The target was a bacterial single-stranded DNA-binding protein: MSLAKAIVTGTVYRNPEKRFTSSNIAIYSLTLNIGENDEILVRVISKRKALEGILDKVRQGDKILVGGRLQVATSKYLDGSDKRFYEIDASNVELIQSNGANPENITEIEVEQPSMSESSEVDDDEIPF

The starting design was an 81-residue minibinder: SDDEITDEVDDEDLDAIDEGAELMFQGDKEGAKKVFAKTLAKFSSKKQKKAFFDLISADSLLKDFTDADFAEIEALAAALS

This is the structural model for those sequences.
Amino acid sequence: MSLAKAIVTGTVYRNPEKRFTSSNIAIYSLTLNIGENDEILVRVISKRKALEGILDKVRQGDKILVGGRLQVATSKYLDGSDKRFYEIDASNVELIQSNGANPENITEIEVEQPSMSESSEVDDDEIPF
Amino acid sequence: SDDEITDEVDDEDLDAIDEGAELMFQGDKEGAKKVFAKTLAKFSSKKQKKAFFDLISADSLLKDFTDADFAEIEALAAALS
Repeated sequence: MSLAKAIVTGTVYRNPEKRFTSSNIAIYSLTLNIGENDEILVRVISKRKALEGILDKVRQGDKILVGGRLQVATSKYLDGSDKRFYEIDASNVELIQSNGANPENITEIEVEQPSMSESSEVDDDEIPF
Repeated sequence: SDDEITDEVDDEDLDAIDEGAELMFQGDKEGAKKVFAKTLAKFSSKKQKKAFFDLISADSLLKDFTDADFAEIEALAAALS
């Protein structure tokens, strides 16, 4: 039986990363914040060619819907202990809102980028993805 | 222009990877190998076979698969052709 399928919406935490296998298959990886008040980060991986078009256009701050197989993945902390995190192996991605859907965000983007303060502040522990 | 036998791994093949990953999660690694072998046997292109293994290796639930496991999958697929 399928263990879990999930459909989530969230805000793209940083621009998607794209890498290629030795067979020239594109693998997309991104971090999605599905929380509202609390930051709840999930990793999204896509191996499907059908999703490449939308994933090439998605940017940090966009709101997207992701559907797929929900799983727990493991990576290592610096001390060698295991770090567990949620991961969705995507079979569907939809753009809900392009960045700037919030009027204040649109206004702020129009003026200038917010410098570097937010990036240095929010990078807590070595997110492995 | 062609037989429509694509050089690519399609969504049906990725669904087979999902099926194998679910079997692996349930502790049925041998069942997962059989699913992968059945799918691999459908490929006539060396490029498709390599792409399929790369996609298995990219799956977080399948990272316990070793080179010996891939060799077994190839052997099972060869027995089906």

The site centred on a basic patch formed by target K47, R48 and R69, with acidic D89 close by. The target also offered a polar turn at T21, S22 and S23, and nonpolar surface at L3, I25 and I27. The binder faced these with helix 1, helix 3 and the loop after helix 3. Every structure and every verdict on binding here was computed, not measured.

The first design was Q26W+D59Q. In helix 1, Q26 had grazed target M1, while loop residue D59 had formed salt bridges with target K47 and R69, close to D89. The result was a poorer predicted binder than the start. It had no reliable bound model, but removing a negative charge beside two basic residues was a plausible cause.

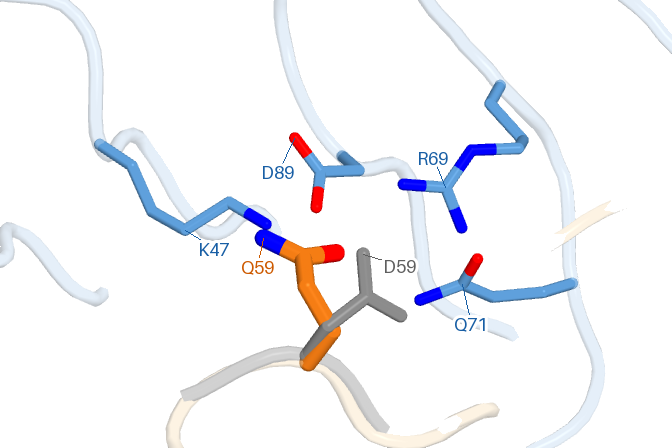
D59Q overlaid on the earlier pose, with the old side chain gray, the new one orange, and target K47, R69, Q71 and D89 blue. Each close-up shows one of several predicted models, with close polar atoms joined by dashes; the text goes by what most predictions agree on, which may be fewer bonds.

D18S+L55I altered a helix 1 aspartate that bridged to target R48 and R69, and a helix 3 leucine resting against target I25 and K47. The pair was predicted to be severely damaging, and the binder could not be placed with confidence. Serine could not supply the charge, and isoleucine's different branching may also have fitted badly.

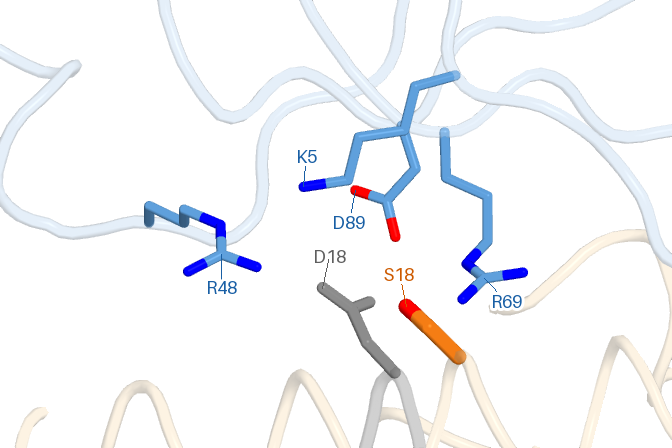
D18S beside target K5, R48, R69 and D89.

In K50A+D59N, helix 3 lost a lysine that had only brushed target S22 and S23, and the aspartate between target K47 and R69 became an amide. This was a much poorer predicted binder, with an uncertain binding mode. Asparagine nearly matches aspartate in shape, which suggested that charge mattered, although K50A could have contributed.

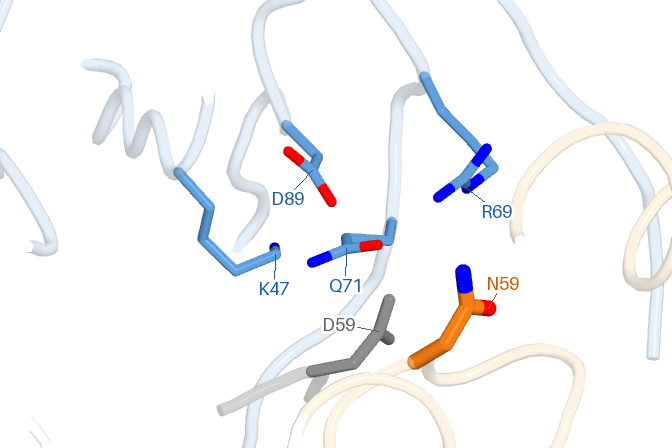
D59N among target K47, R69, Q71 and D89.

D2N+A58V changed an N-terminal residue with no lasting target contact and a helix 3 alanine just within reach of target R19, I27 and K47. The combination was predicted to be advantageous and became the current lead. V58 packed against target K47, binder D54 gained packing against target S23, and N2 stayed unengaged. The larger valine probably filled spare room at the interface.

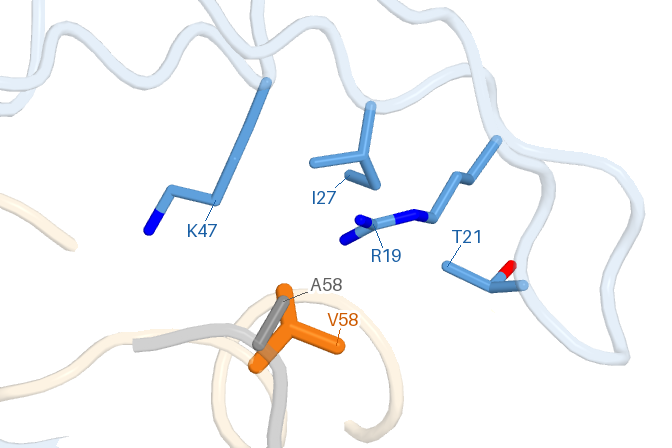
A58V near target R19, T21, I27 and K47.

Next came D11Y+Q26K, both in helix 1. In the current lead, D11 lightly touched target R48 and A50, and Q26 had no consistent partner. Predicted binding was far poorer, and no dependable complex emerged. Removing an acid and adding a base may have weakened attraction to the basic site.

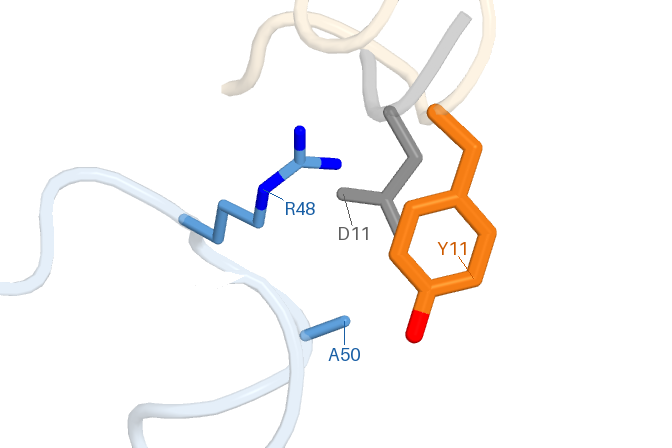
D11Y superimposed on the earlier pose, with target R48 and A50.

A51L+D59S enlarged a helix 3 alanine lying against target I25 and shortened the residue bridging target K47 and R69. These replacements were predicted to be highly damaging. With no trustworthy model of the complex, lost salt bridges and crowding by leucine both remained possible explanations.

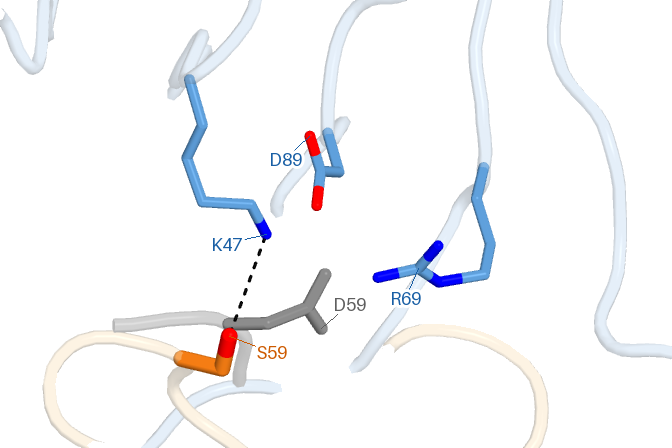
D59S with target K47, R69 and D89.

Before E8N+L14D, loop residue E8 had paired with target K49, and helix 1 residue L14 had leaned on target K47 and R48. The design was a poorer predicted binder than the current lead. N8 made no stable contact, D14 touched only target R48, and binder V58 lost its packing against target K47. Even beside basic residues an acid was not necessarily useful, perhaps because leucine better covered their hydrocarbon stems.

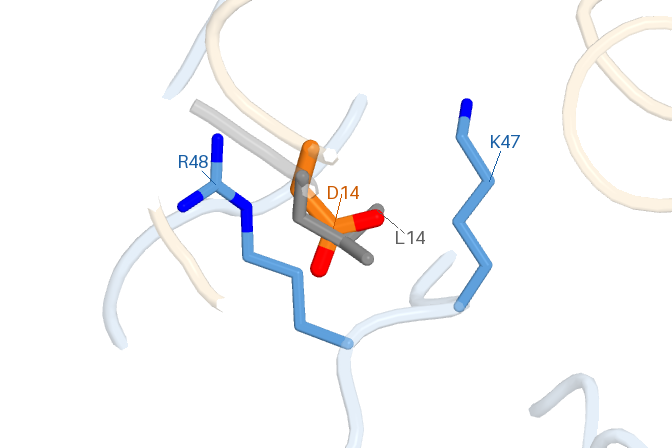
L14D against target K47 and R48.

D3N+E22Q neutralised two acids: D3, which had no regular target partner, and E22 in helix 1, which touched target L3 and formed a salt bridge with target K5. This gave a better predicted binder, and both replacements were carried forward. Q22 kept the packing but lost the bridge, N3 remained free, and binder D54 stopped packing against target S23. The contacts did not explain the gain.

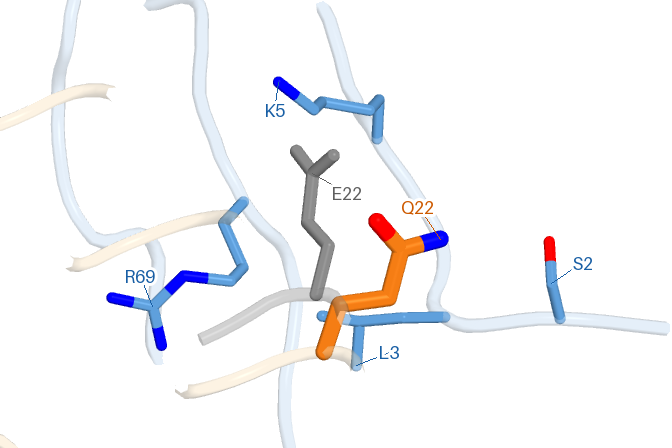
E22Q near target S2, L3, K5 and R69.

D11L+D59E replaced an aspartate that now bridged to target R48 and lengthened the one held by target K47 and R69. Heavy damage to binding was predicted, and the bound arrangement was unresolved. Either the missing charge at position 11 or the longer reach at position 59 could have been responsible.

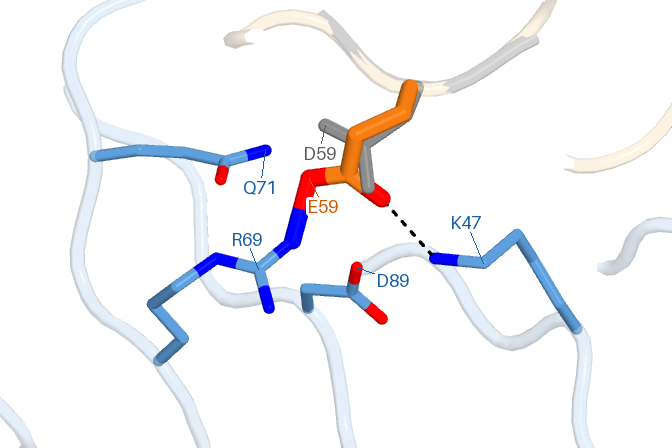
D59E beside target K47, R69, Q71 and D89.

D15F+A51R exchanged a helix 1 acid paired with target R48 and the alanine next to target I25. The outcome was a far poorer predicted binder. R51 packed against target S23 and I25 and hydrogen-bonded to the S23 backbone, but F15 found no steady partner. Binder L14, A21 and D54 also lost contacts with target K47, R69 and S22, respectively. The losses apparently outweighed what arginine added.

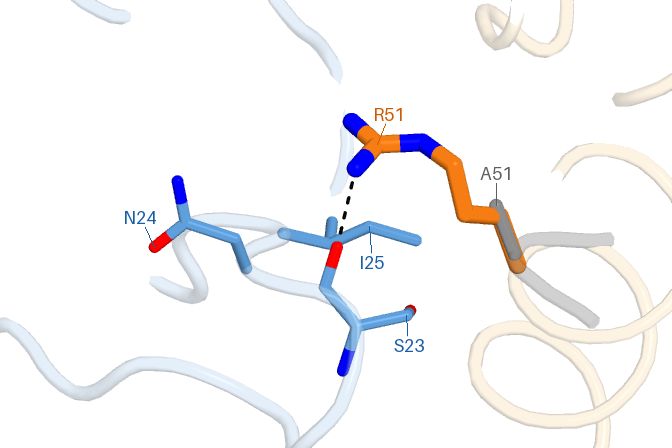
A51R alongside target S23, N24 and I25.

N3Y+A21Y put tyrosines at the unengaged N3 and at A21, a helix 1 residue lying against target R69. This was predicted to be damaging. Y3 stayed free and Y21 still met target R69, but binder D11 and D18 lost their salt bridges to target R48. The bulky ring may have nudged helix 1 out of position.

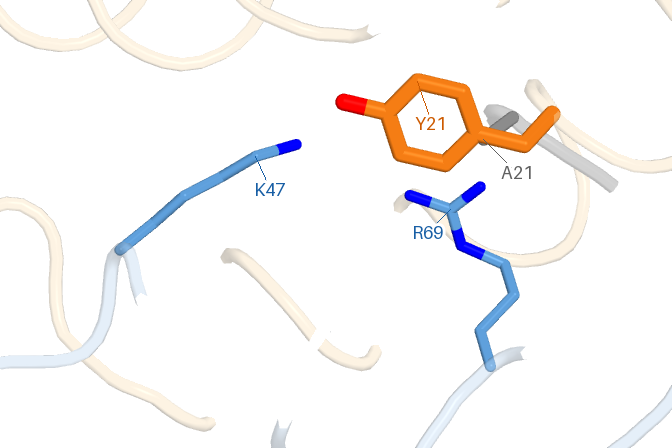
A21Y with target K47 and R69.

K50R+L61F involved a lysine now hydrogen-bonded to target S22 and a loop leucine contacting target L3 and Q71. Predicted binding fell well below that of the current lead. R50 merely skimmed target S23, and F61 retained only target Q71. Although each replacement kept its chemical class, the larger side chains seemed to fit less well.

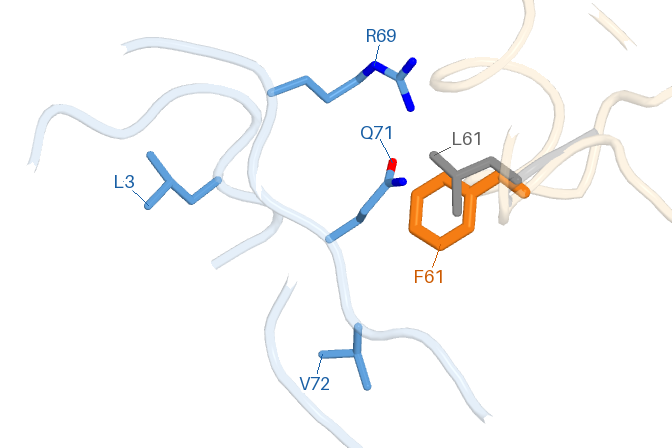
L61F among target L3, R69, Q71 and V72.

L14W+F25V resized two nonpolar residues of helix 1: L14, against target K47 and R48, and F25, against target L3. The pair was predicted to be strongly damaging. W14 kept both partners and V25 touched target M1 instead, while binder D11 and D15 lost their bridges to target R48. Tryptophan may have displaced that arginine from the acids.

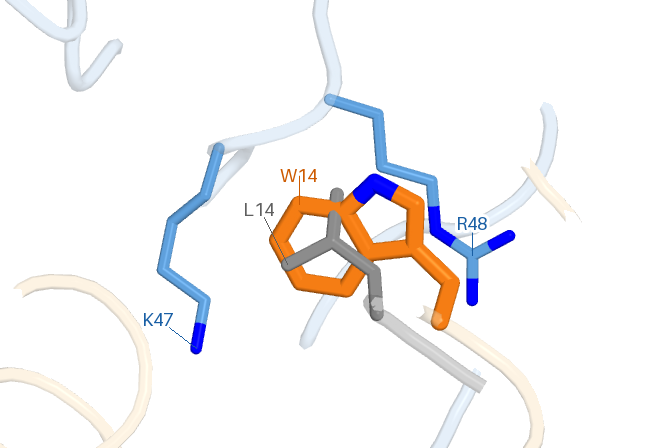
L14W next to target K47 and R48.

D54E+L61S changed the helix 3 aspartate hydrogen-bonded to target T21, S22 and S23, and the leucine on target L3 and Q71. The design was a better predicted binder and took over as the current lead. E54 preserved the hydrogen bonds, and S61 formed new ones with target R69 and Q71. Binder F25, Q26 and S60 gained contacts with target A4, S2 and A73, respectively, although some others were lost, including the bridge from D11 to target R48. A small hydroxyl plausibly suited the polar neighbours of position 61, but neither replacement was tested alone.

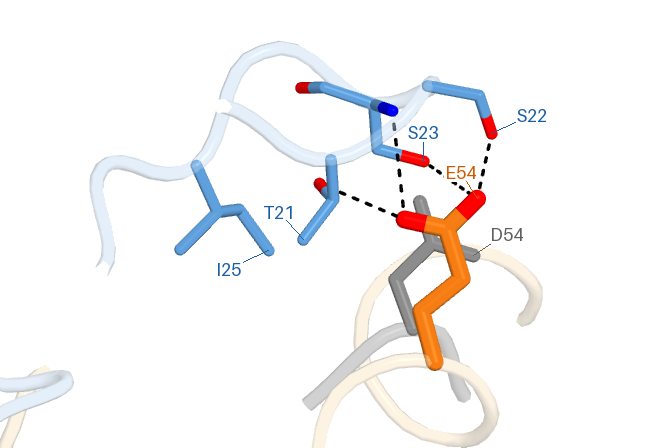
D54E at target T21, S22, S23 and I25.

F25I+D59E removed a ring now spread over target S2, L3 and A4, and again extended the acid between target K47 and R69. It yielded a much poorer predicted binder. E59 kept both salt bridges and hydrogen-bonded to target Q71, but I25 scarcely reached the target, and binder S61 lost its bond to target R69. Lost aromatic packing, a disturbed loop or both were likely causes.

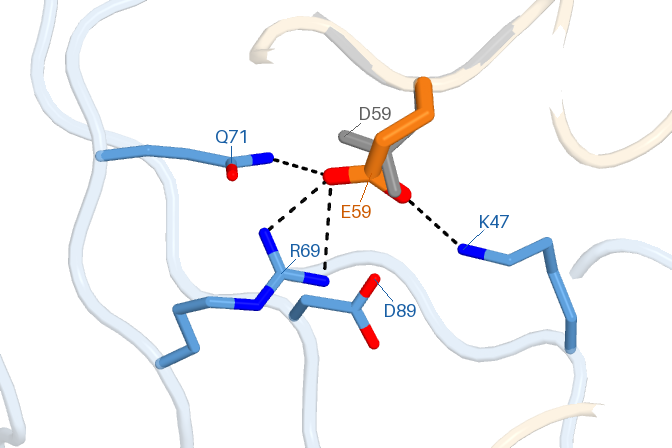
D59E with the old binder overlaid on the new pose, showing target K47, R69, Q71 and D89.

L55Q+V58D made two helix 3 residues polar: L55, which lay on target I25 and K47, and V58, now against target I27. The change was predicted to be very damaging. Q55 kept target I25 and hydrogen-bonded to K47, but D58 made only glancing contact with that lysine, and binder E54 lost its bond to target T21. This strand surface appeared to prefer nonpolar cover.

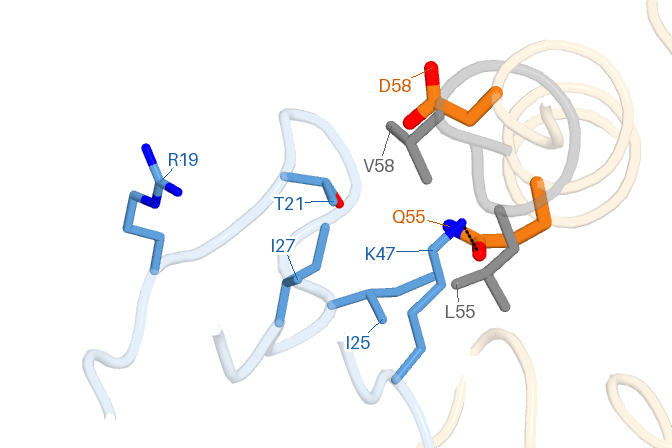
L55Q+V58D facing target R19, T21, I25, I27 and K47.

The best design overall carried D2N+D3N+E22Q+D54E+A58V+L61S and was a far better predicted binder than the start, with a confidently modelled interface.

Its sequence was: SNNEITDEVDDEDLDAIDEGAQLMFQGDKEGAKKVFAKTLAKFSSKKQKKAFFELISVDSSLKDFTDADFAEIEALAAALS

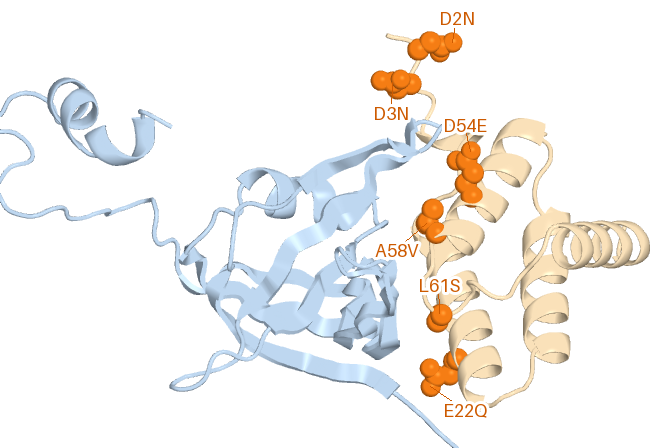
The final complex, with the target pale blue, the binder pale orange and side chains differing from the start as orange spheres.

Because replacements came in pairs, the preferences at single positions remained inferences. The predictions favored acids facing the basic patch: binder D15 and D18 at target R48, D18 and D59 at target R69, and D59 at target K47, with binder E8 and D11 at the edge near target K49. They favored moderately sized nonpolar side chains at binder L14, L55 and V58, a small one at A21, and the F25 ring against the target's N-terminus. Hydrogen bonds completed the interface, from binder E54 to the target's T21–S23 turn and from binder S60 and S61 to target E87, R69 and Q71. They disfavored designs that replaced binder D59, even with glutamate, removed the acids at 11, 15 or 18, added bulk at 14, 21, 51 or 61, or made 55 and 58 polar together.